The target is the cytotoxic translational repressor of a toxin-antitoxin stability system from unclassified Candidatus Nanohaloarchaea.

Target sequence: MNYSFKETAKNSLEELDVDEVKEILRLIEEMIEEGFSHPKVKMIKERNGDWVYRLKVDRENTNHRVFLDYVEGDIKILDIMHRDVAYEGKYGNG

Starting nanobody, numbered sequentially along the chain: QVQLVESGGGLVQPGRSLRLSCAASGYSSIFQWMAWYRQAPGKQRELVASISRDGVRTYADSVKGRFTISRDNGKNTVYLQMNSLKPEDTAVYYCNVFLTDYWGQGTQVTVSS

Predicted starting complex, target first:
């Protein structure tokens, strides 16, 4: 199973420390192996009413939320945001 | 069986450049993430840079701005362009399929006047 990054997610990763990226990738790979029943994955409703998967990454030095879609058999990573700001915009419930 | 072969190491003076290559073989698919690590004598192996199949590049702070990781998916090859080399960059550099136990044998980089 392959995954790709939307431009916004790429830019976020490129600004992070490589050790933070390592932890985020470790959780993404776990999700791919276990599927969307993984305990850190939930569906959440975007502000516009659409549904998206959210992977929660909480480690000692890495606290991020990964937002993704499953499209045509592939995973597309939409956004990667620090937990403190992740729900202030499009992924907030209001 | 997956095999990773590094090349391009050598002895260079400070401020010079080297380009490392890592050719992957024995597997028909393109790996999602590749990484370069380095290990100086008496030190632990450290992550230097990583790159995704679609070109997301990440770096350790100590090399950011000086090193550039890249890949050619058609050749299943990953590169590390190392500019402005310093004596503290002296190490054996290892190619790795990121988050796996697939490692190359390493290539020595020595930066010394």

All structures and binding effects described here are computed predictions, not experimental measurements.

The first design carried Q32N in CDR1, and predicted affinity increased. Gln32 had packed against the target's Tyr3 and hydrogen-bonded to its backbone, whereas the shorter asparagine only grazed it. Meanwhile, the binder's Trp33 gained a contact with the target's Val21, so shortening its neighbor may have let the tryptophan settle better. This design became the parent sequence.

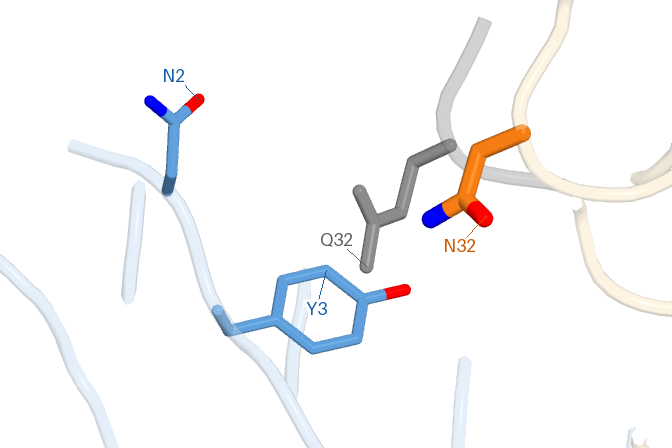
Q32N beside the target's Asn2 and Tyr3, with the old side chain in gray, the new one in orange and target residues in blue. Each close-up shows one of several predicted models, with close polar atoms joined by dashes; the description keeps to bonds found in a majority of the models.

L99A, in CDR3, was predicted to bind far more weakly. Leu99 had rested on Lys22, Leu25 and Arg26 of a target helix. Lysine and arginine have long hydrocarbon stems that make good packing surfaces, and alanine was probably too short to reach them. The variant had no reliable binding pose.

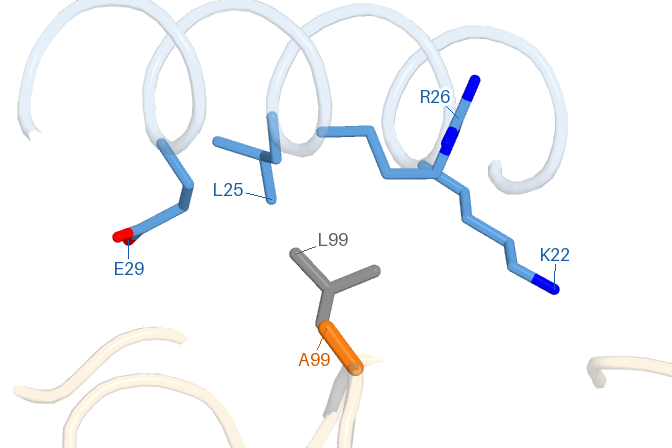
L99A overlaid on the parent's pose, near the target's Lys22, Leu25, Arg26 and Glu29.

The CDR2 pair V56A/Y59E was expected to hurt badly. In the parent, Val56 packed against the target's Lys10 and Leu13, and Tyr59 formed a backbone-to-backbone hydrogen bond with the target's Val18. The variant could not be placed with confidence, and either mutation might have been responsible.

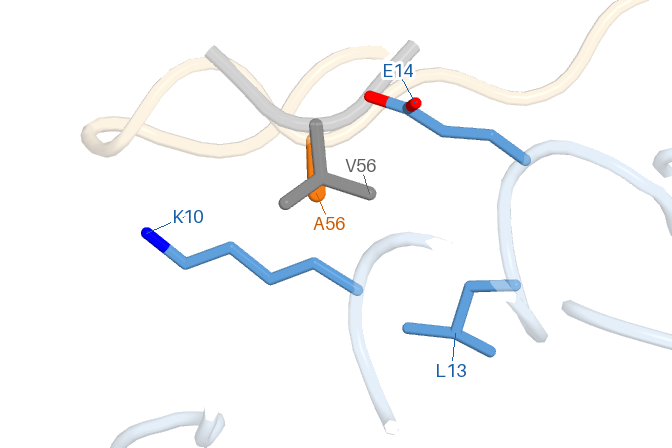
V56A overlaid on the parent's pose, with the target's Lys10, Leu13 and Glu14.

With D54T, also in CDR2, predicted affinity decreased sharply. Asp54 had formed a salt bridge with the target's Lys10. Threonine is polar but uncharged, so losing that pairing plausibly explains why no dependable pose emerged.

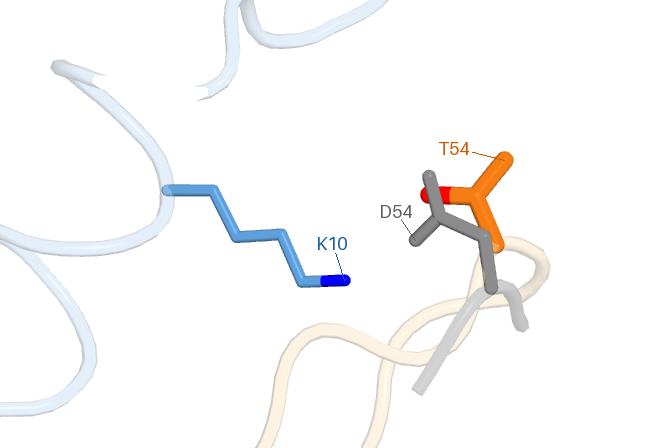
D54T next to the target's Lys10.

V56K was predicted to impair binding severely. It replaced the compact valine lying on the target's Lys10 and Leu13 with a long, positively charged side chain, and the binding mode became uncertain. Repulsion from Lys10 and the cost of burying a charge against Leu13 were both possible causes.

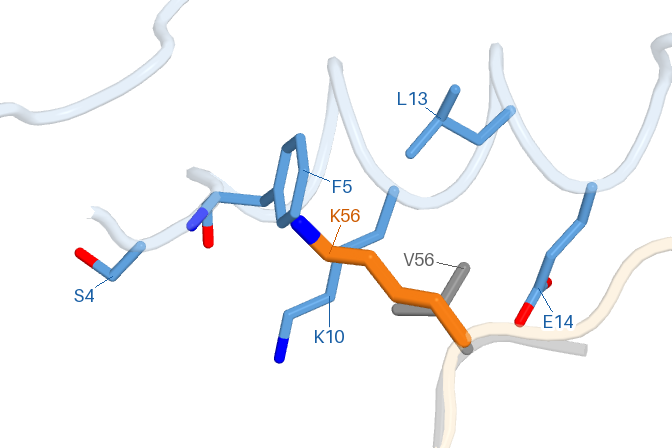
V56K overlaid on the parent's pose, among the target's Ser4, Phe5, Lys10, Leu13 and Glu14.

W33V/V56F, spanning CDR1 and CDR2, was predicted to bind much worse. Trp33 had hydrogen-bonded to the target's Tyr3 while covering Phe5, Leu13, Val21 and Leu25. Valine can neither make that side-chain bond nor span so broad a patch, and phenylalanine at 56 may have crowded the target's Lys10 and Leu13. No convincing pose was found, and the two effects could not be separated.

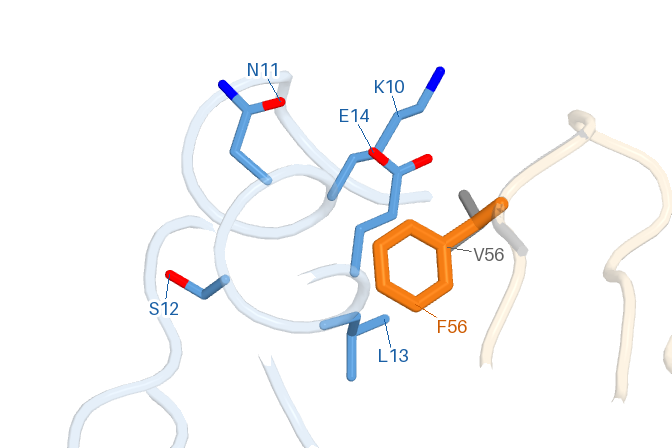
V56F overlaid on the parent's pose, beside target residues Lys10 through Glu14.

For L99V, the predicted loss of affinity was large. Valine kept the position hydrophobic, yet the complex could not be modelled confidently. It is shorter than leucine and branches closer to the backbone, so it probably fell short of the target's Lys22, Leu25 and Arg26.

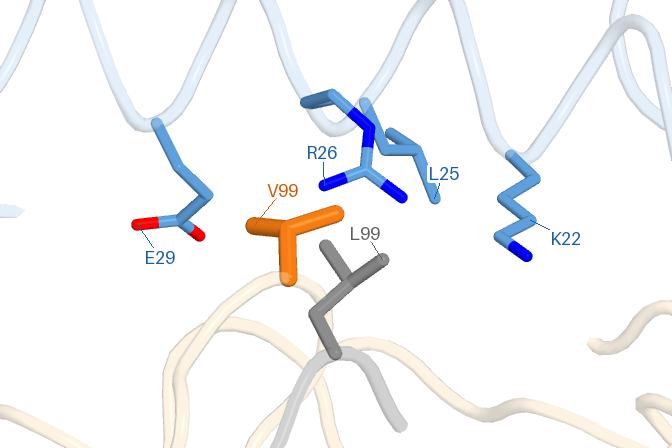
L99V facing the target's Lys22, Leu25, Arg26 and Glu29.

L99Q was expected to hurt a great deal as well, again leaving no trustworthy pose. Glutamine has the reach, but brings a polar amide to the surface around the target's Leu25. Together, the variants at 99 suggested that this spot needs both length and a nonpolar tip.

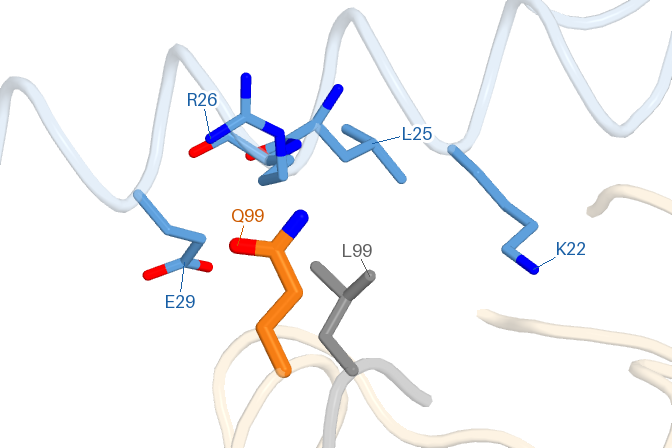
L99Q with the target's Lys22, Leu25, Arg26 and Glu29.

N32L/S50D was predicted to bind far more weakly. In the parent, Asn32 only brushed the target's Tyr3, and Ser50 in CDR2 did the same to Val18. The variant's placement was uncertain, and such light contacts explain little. A charge at 50, near the target's valines, may have been costly, but the leucine at 32 could also have been at fault.

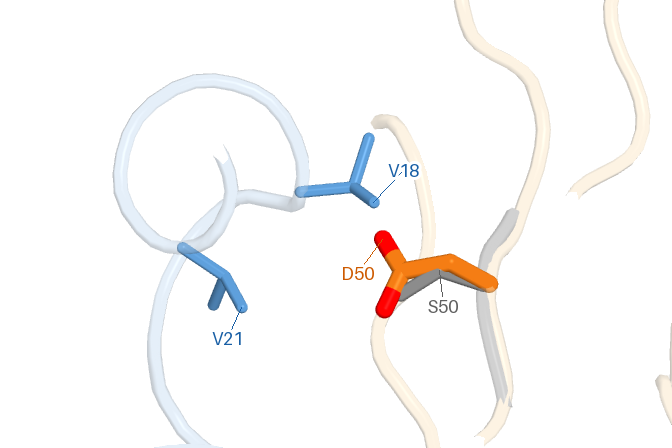
S50D overlaid on the parent's pose, near the target's Val18 and Val21.

T58I, in CDR2, was predicted to impair binding. Thr58 had packed on the target's Val18 and Val21, while isoleucine lay on Leu13 and Val21. The binder's Asn32 gained packing and a hydrogen bond with Tyr3, and its Asp54 picked up Ser4. However, the Asp54 salt bridge to Lys10, the Tyr59 backbone bond to Val18 and the Trp33 contact with Val21 all disappeared. The extra bulk seems to have pushed the binder out of position.

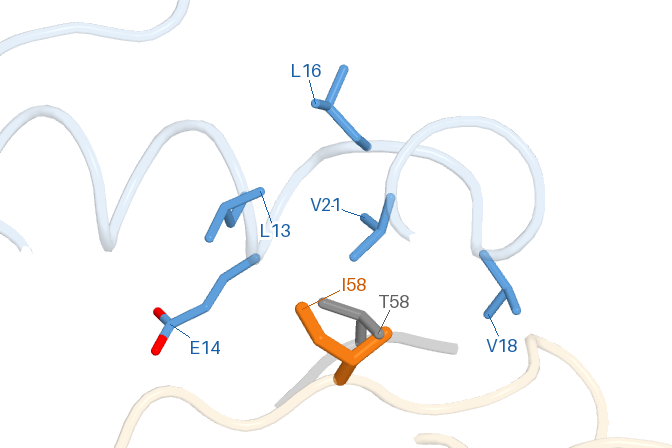
T58I among the target's Leu13, Glu14, Leu16, Val18 and Val21.

With F98L in CDR3, predicted affinity increased substantially. Phe98 had packed on the target's Lys22 and Leu25. Leucine kept only Lys22, but the binder's neighboring Leu99 now reached the target's Glu29. Removing the rigid ring may have let the loop fit the helix better, although the contacts alone hardly explain so large a gain. The design, carrying Q32N/F98L, became the parent sequence.

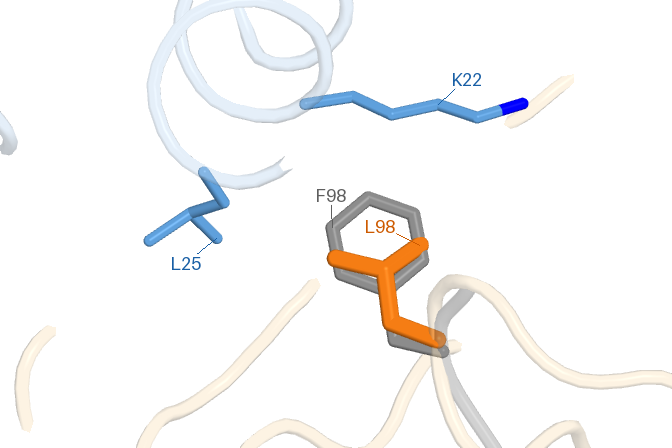
F98L against the target's Lys22 and Leu25.

R57D, in CDR2, was predicted to bind worse. Arg57 had made only glancing contact with the target's Glu14, but aspartate put a negative charge close to that acidic residue. A weak attraction probably became a repulsion.

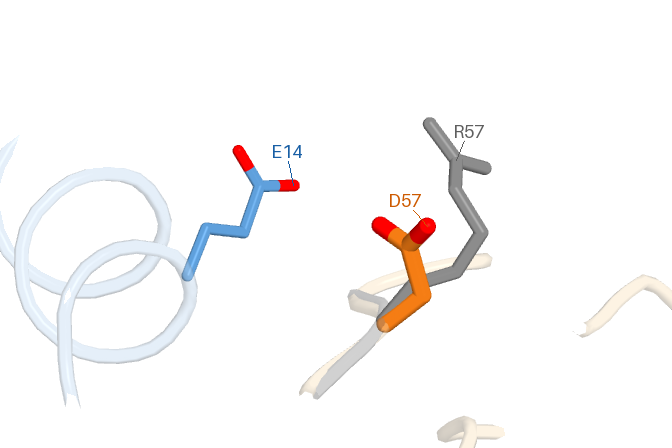
R57D near the target's Glu14.

T58R was expected to hurt severely. It introduced a long, charged side chain where threonine had sat against the target's Val18 and Val21, and no reliable pose remained. As with isoleucine, the space may have been too tight, with a buried charge adding to the cost.

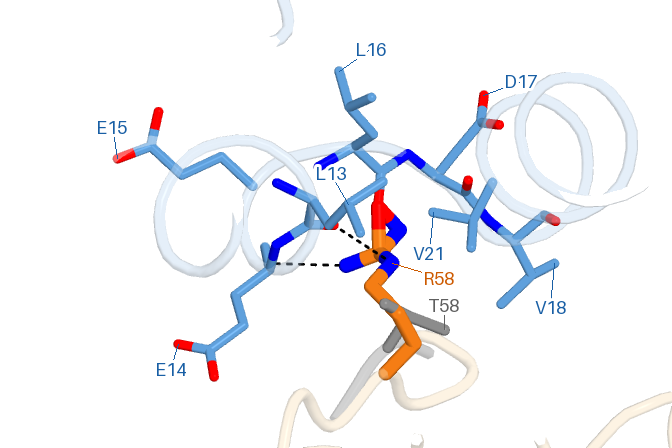
T58R alongside target residues Leu13 through Val18, and Val21.

Predicted affinity fell steeply with Y59G. The backbone hydrogen bond from position 59 to the target's Val18 gave way to a faint contact. The binder also lost the packing of Trp33 on Val21 and of Val56 on Glu14, along with a backbone hydrogen bond between its framework Asp61 and the target's Asp17. Glycine can make backbone bonds too, so the tyrosine side chain probably helped hold this stretch in shape.

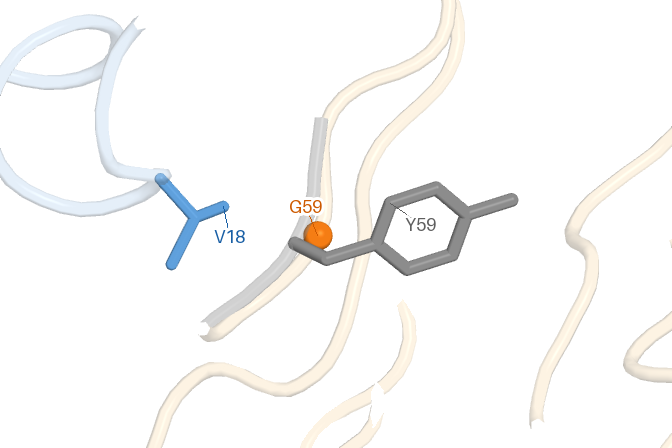
Y59G beside the target's Val18.

Y59D was likewise predicted to bind much worse. Aspartate merely skimmed the target's Leu16 and Val18, and the backbone bond to Val18 was again missing, as were the binder's Val56 contact with Glu14 and its Asp61 bond to Asp17. Similar losses with two such different replacements pointed to the missing tyrosine, more than the new charge, as the likely cause.

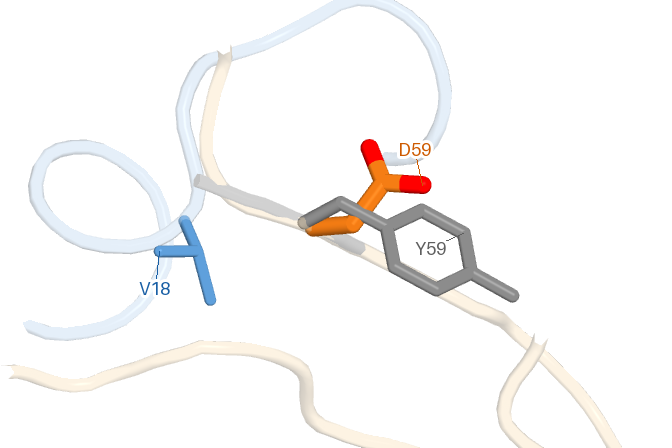
Y59D beside the target's Val18.

The CDR2 pair S50L/T58V was predicted to bind more tightly. Ser50 had scarcely reached the target's Val18, whereas leucine packed on Val21. Valine at 58 kept threonine's contacts with Val18 and Val21, swapping a hydroxyl for a methyl at nearly the same size. The binder's Trp33 lost Val21 and its Leu99 lost Glu29, but a more nonpolar surface over the target's valines may have outweighed this. Neither mutation was tested alone, and both were kept.

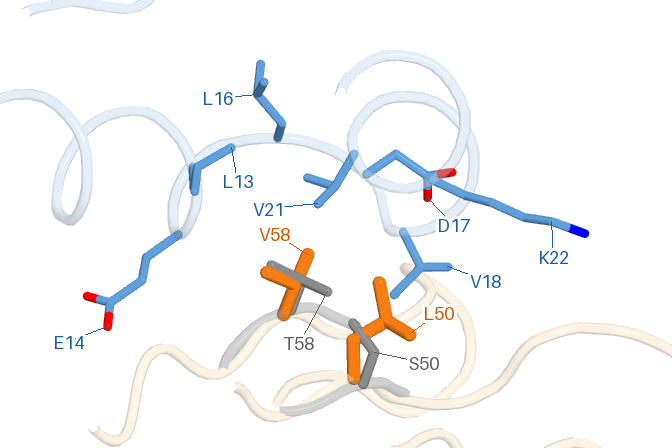
S50L/T58V with the target's Leu13, Glu14, Leu16, Asp17, Val18, Val21 and Lys22.

The best design overall was therefore Q32N/S50L/T58V/F98L. It had a confidently modelled interface and was predicted to bind far better than the starting nanobody.

Final sequence: QVQLVESGGGLVQPGRSLRLSCAASGYSSIFNWMAWYRQAPGKQRELVALISRDGVRVYADSVKGRFTISRDNGKNTVYLQMNSLKPEDTAVYYCNVLLTDYWGQGTQVTVSS

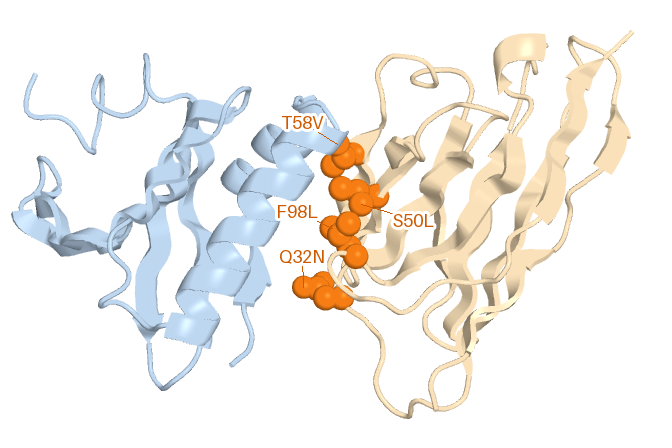
The final complex, with the target in pale blue, the binder in pale orange and side chains that differ from the start as orange spheres.

For this target, the predictions favor well-fitted nonpolar side chains over Phe5, Leu13, Val18, Val21 and Leu25. In the final binder, Trp33 covered Phe5, Leu13 and Leu25 and hydrogen-bonded to Tyr3. Compact valines suited positions 56 and 58, while Leu50 and framework Leu47 added packing on the target's Val21 and Val18, respectively. In CDR3, leucine was preferred to phenylalanine at 98, and position 99 needed leucine's nonpolar reach toward the target's Lys22, Leu25 and Arg26.

Around that core, the predictions favor an acidic residue at 54 to pair with the target's Lys10, tyrosine at 59 to support the backbone bond to Val18, and asparagine over glutamine at 32. Framework Tyr37 also hydrogen-bonded to the target's Lys22. They argue against long, charged side chains at 56 or 58, extra bulk at 58, shorter or polar residues at 99, glycine or aspartate at 59, and a negative charge at 57 beside the target's Glu14.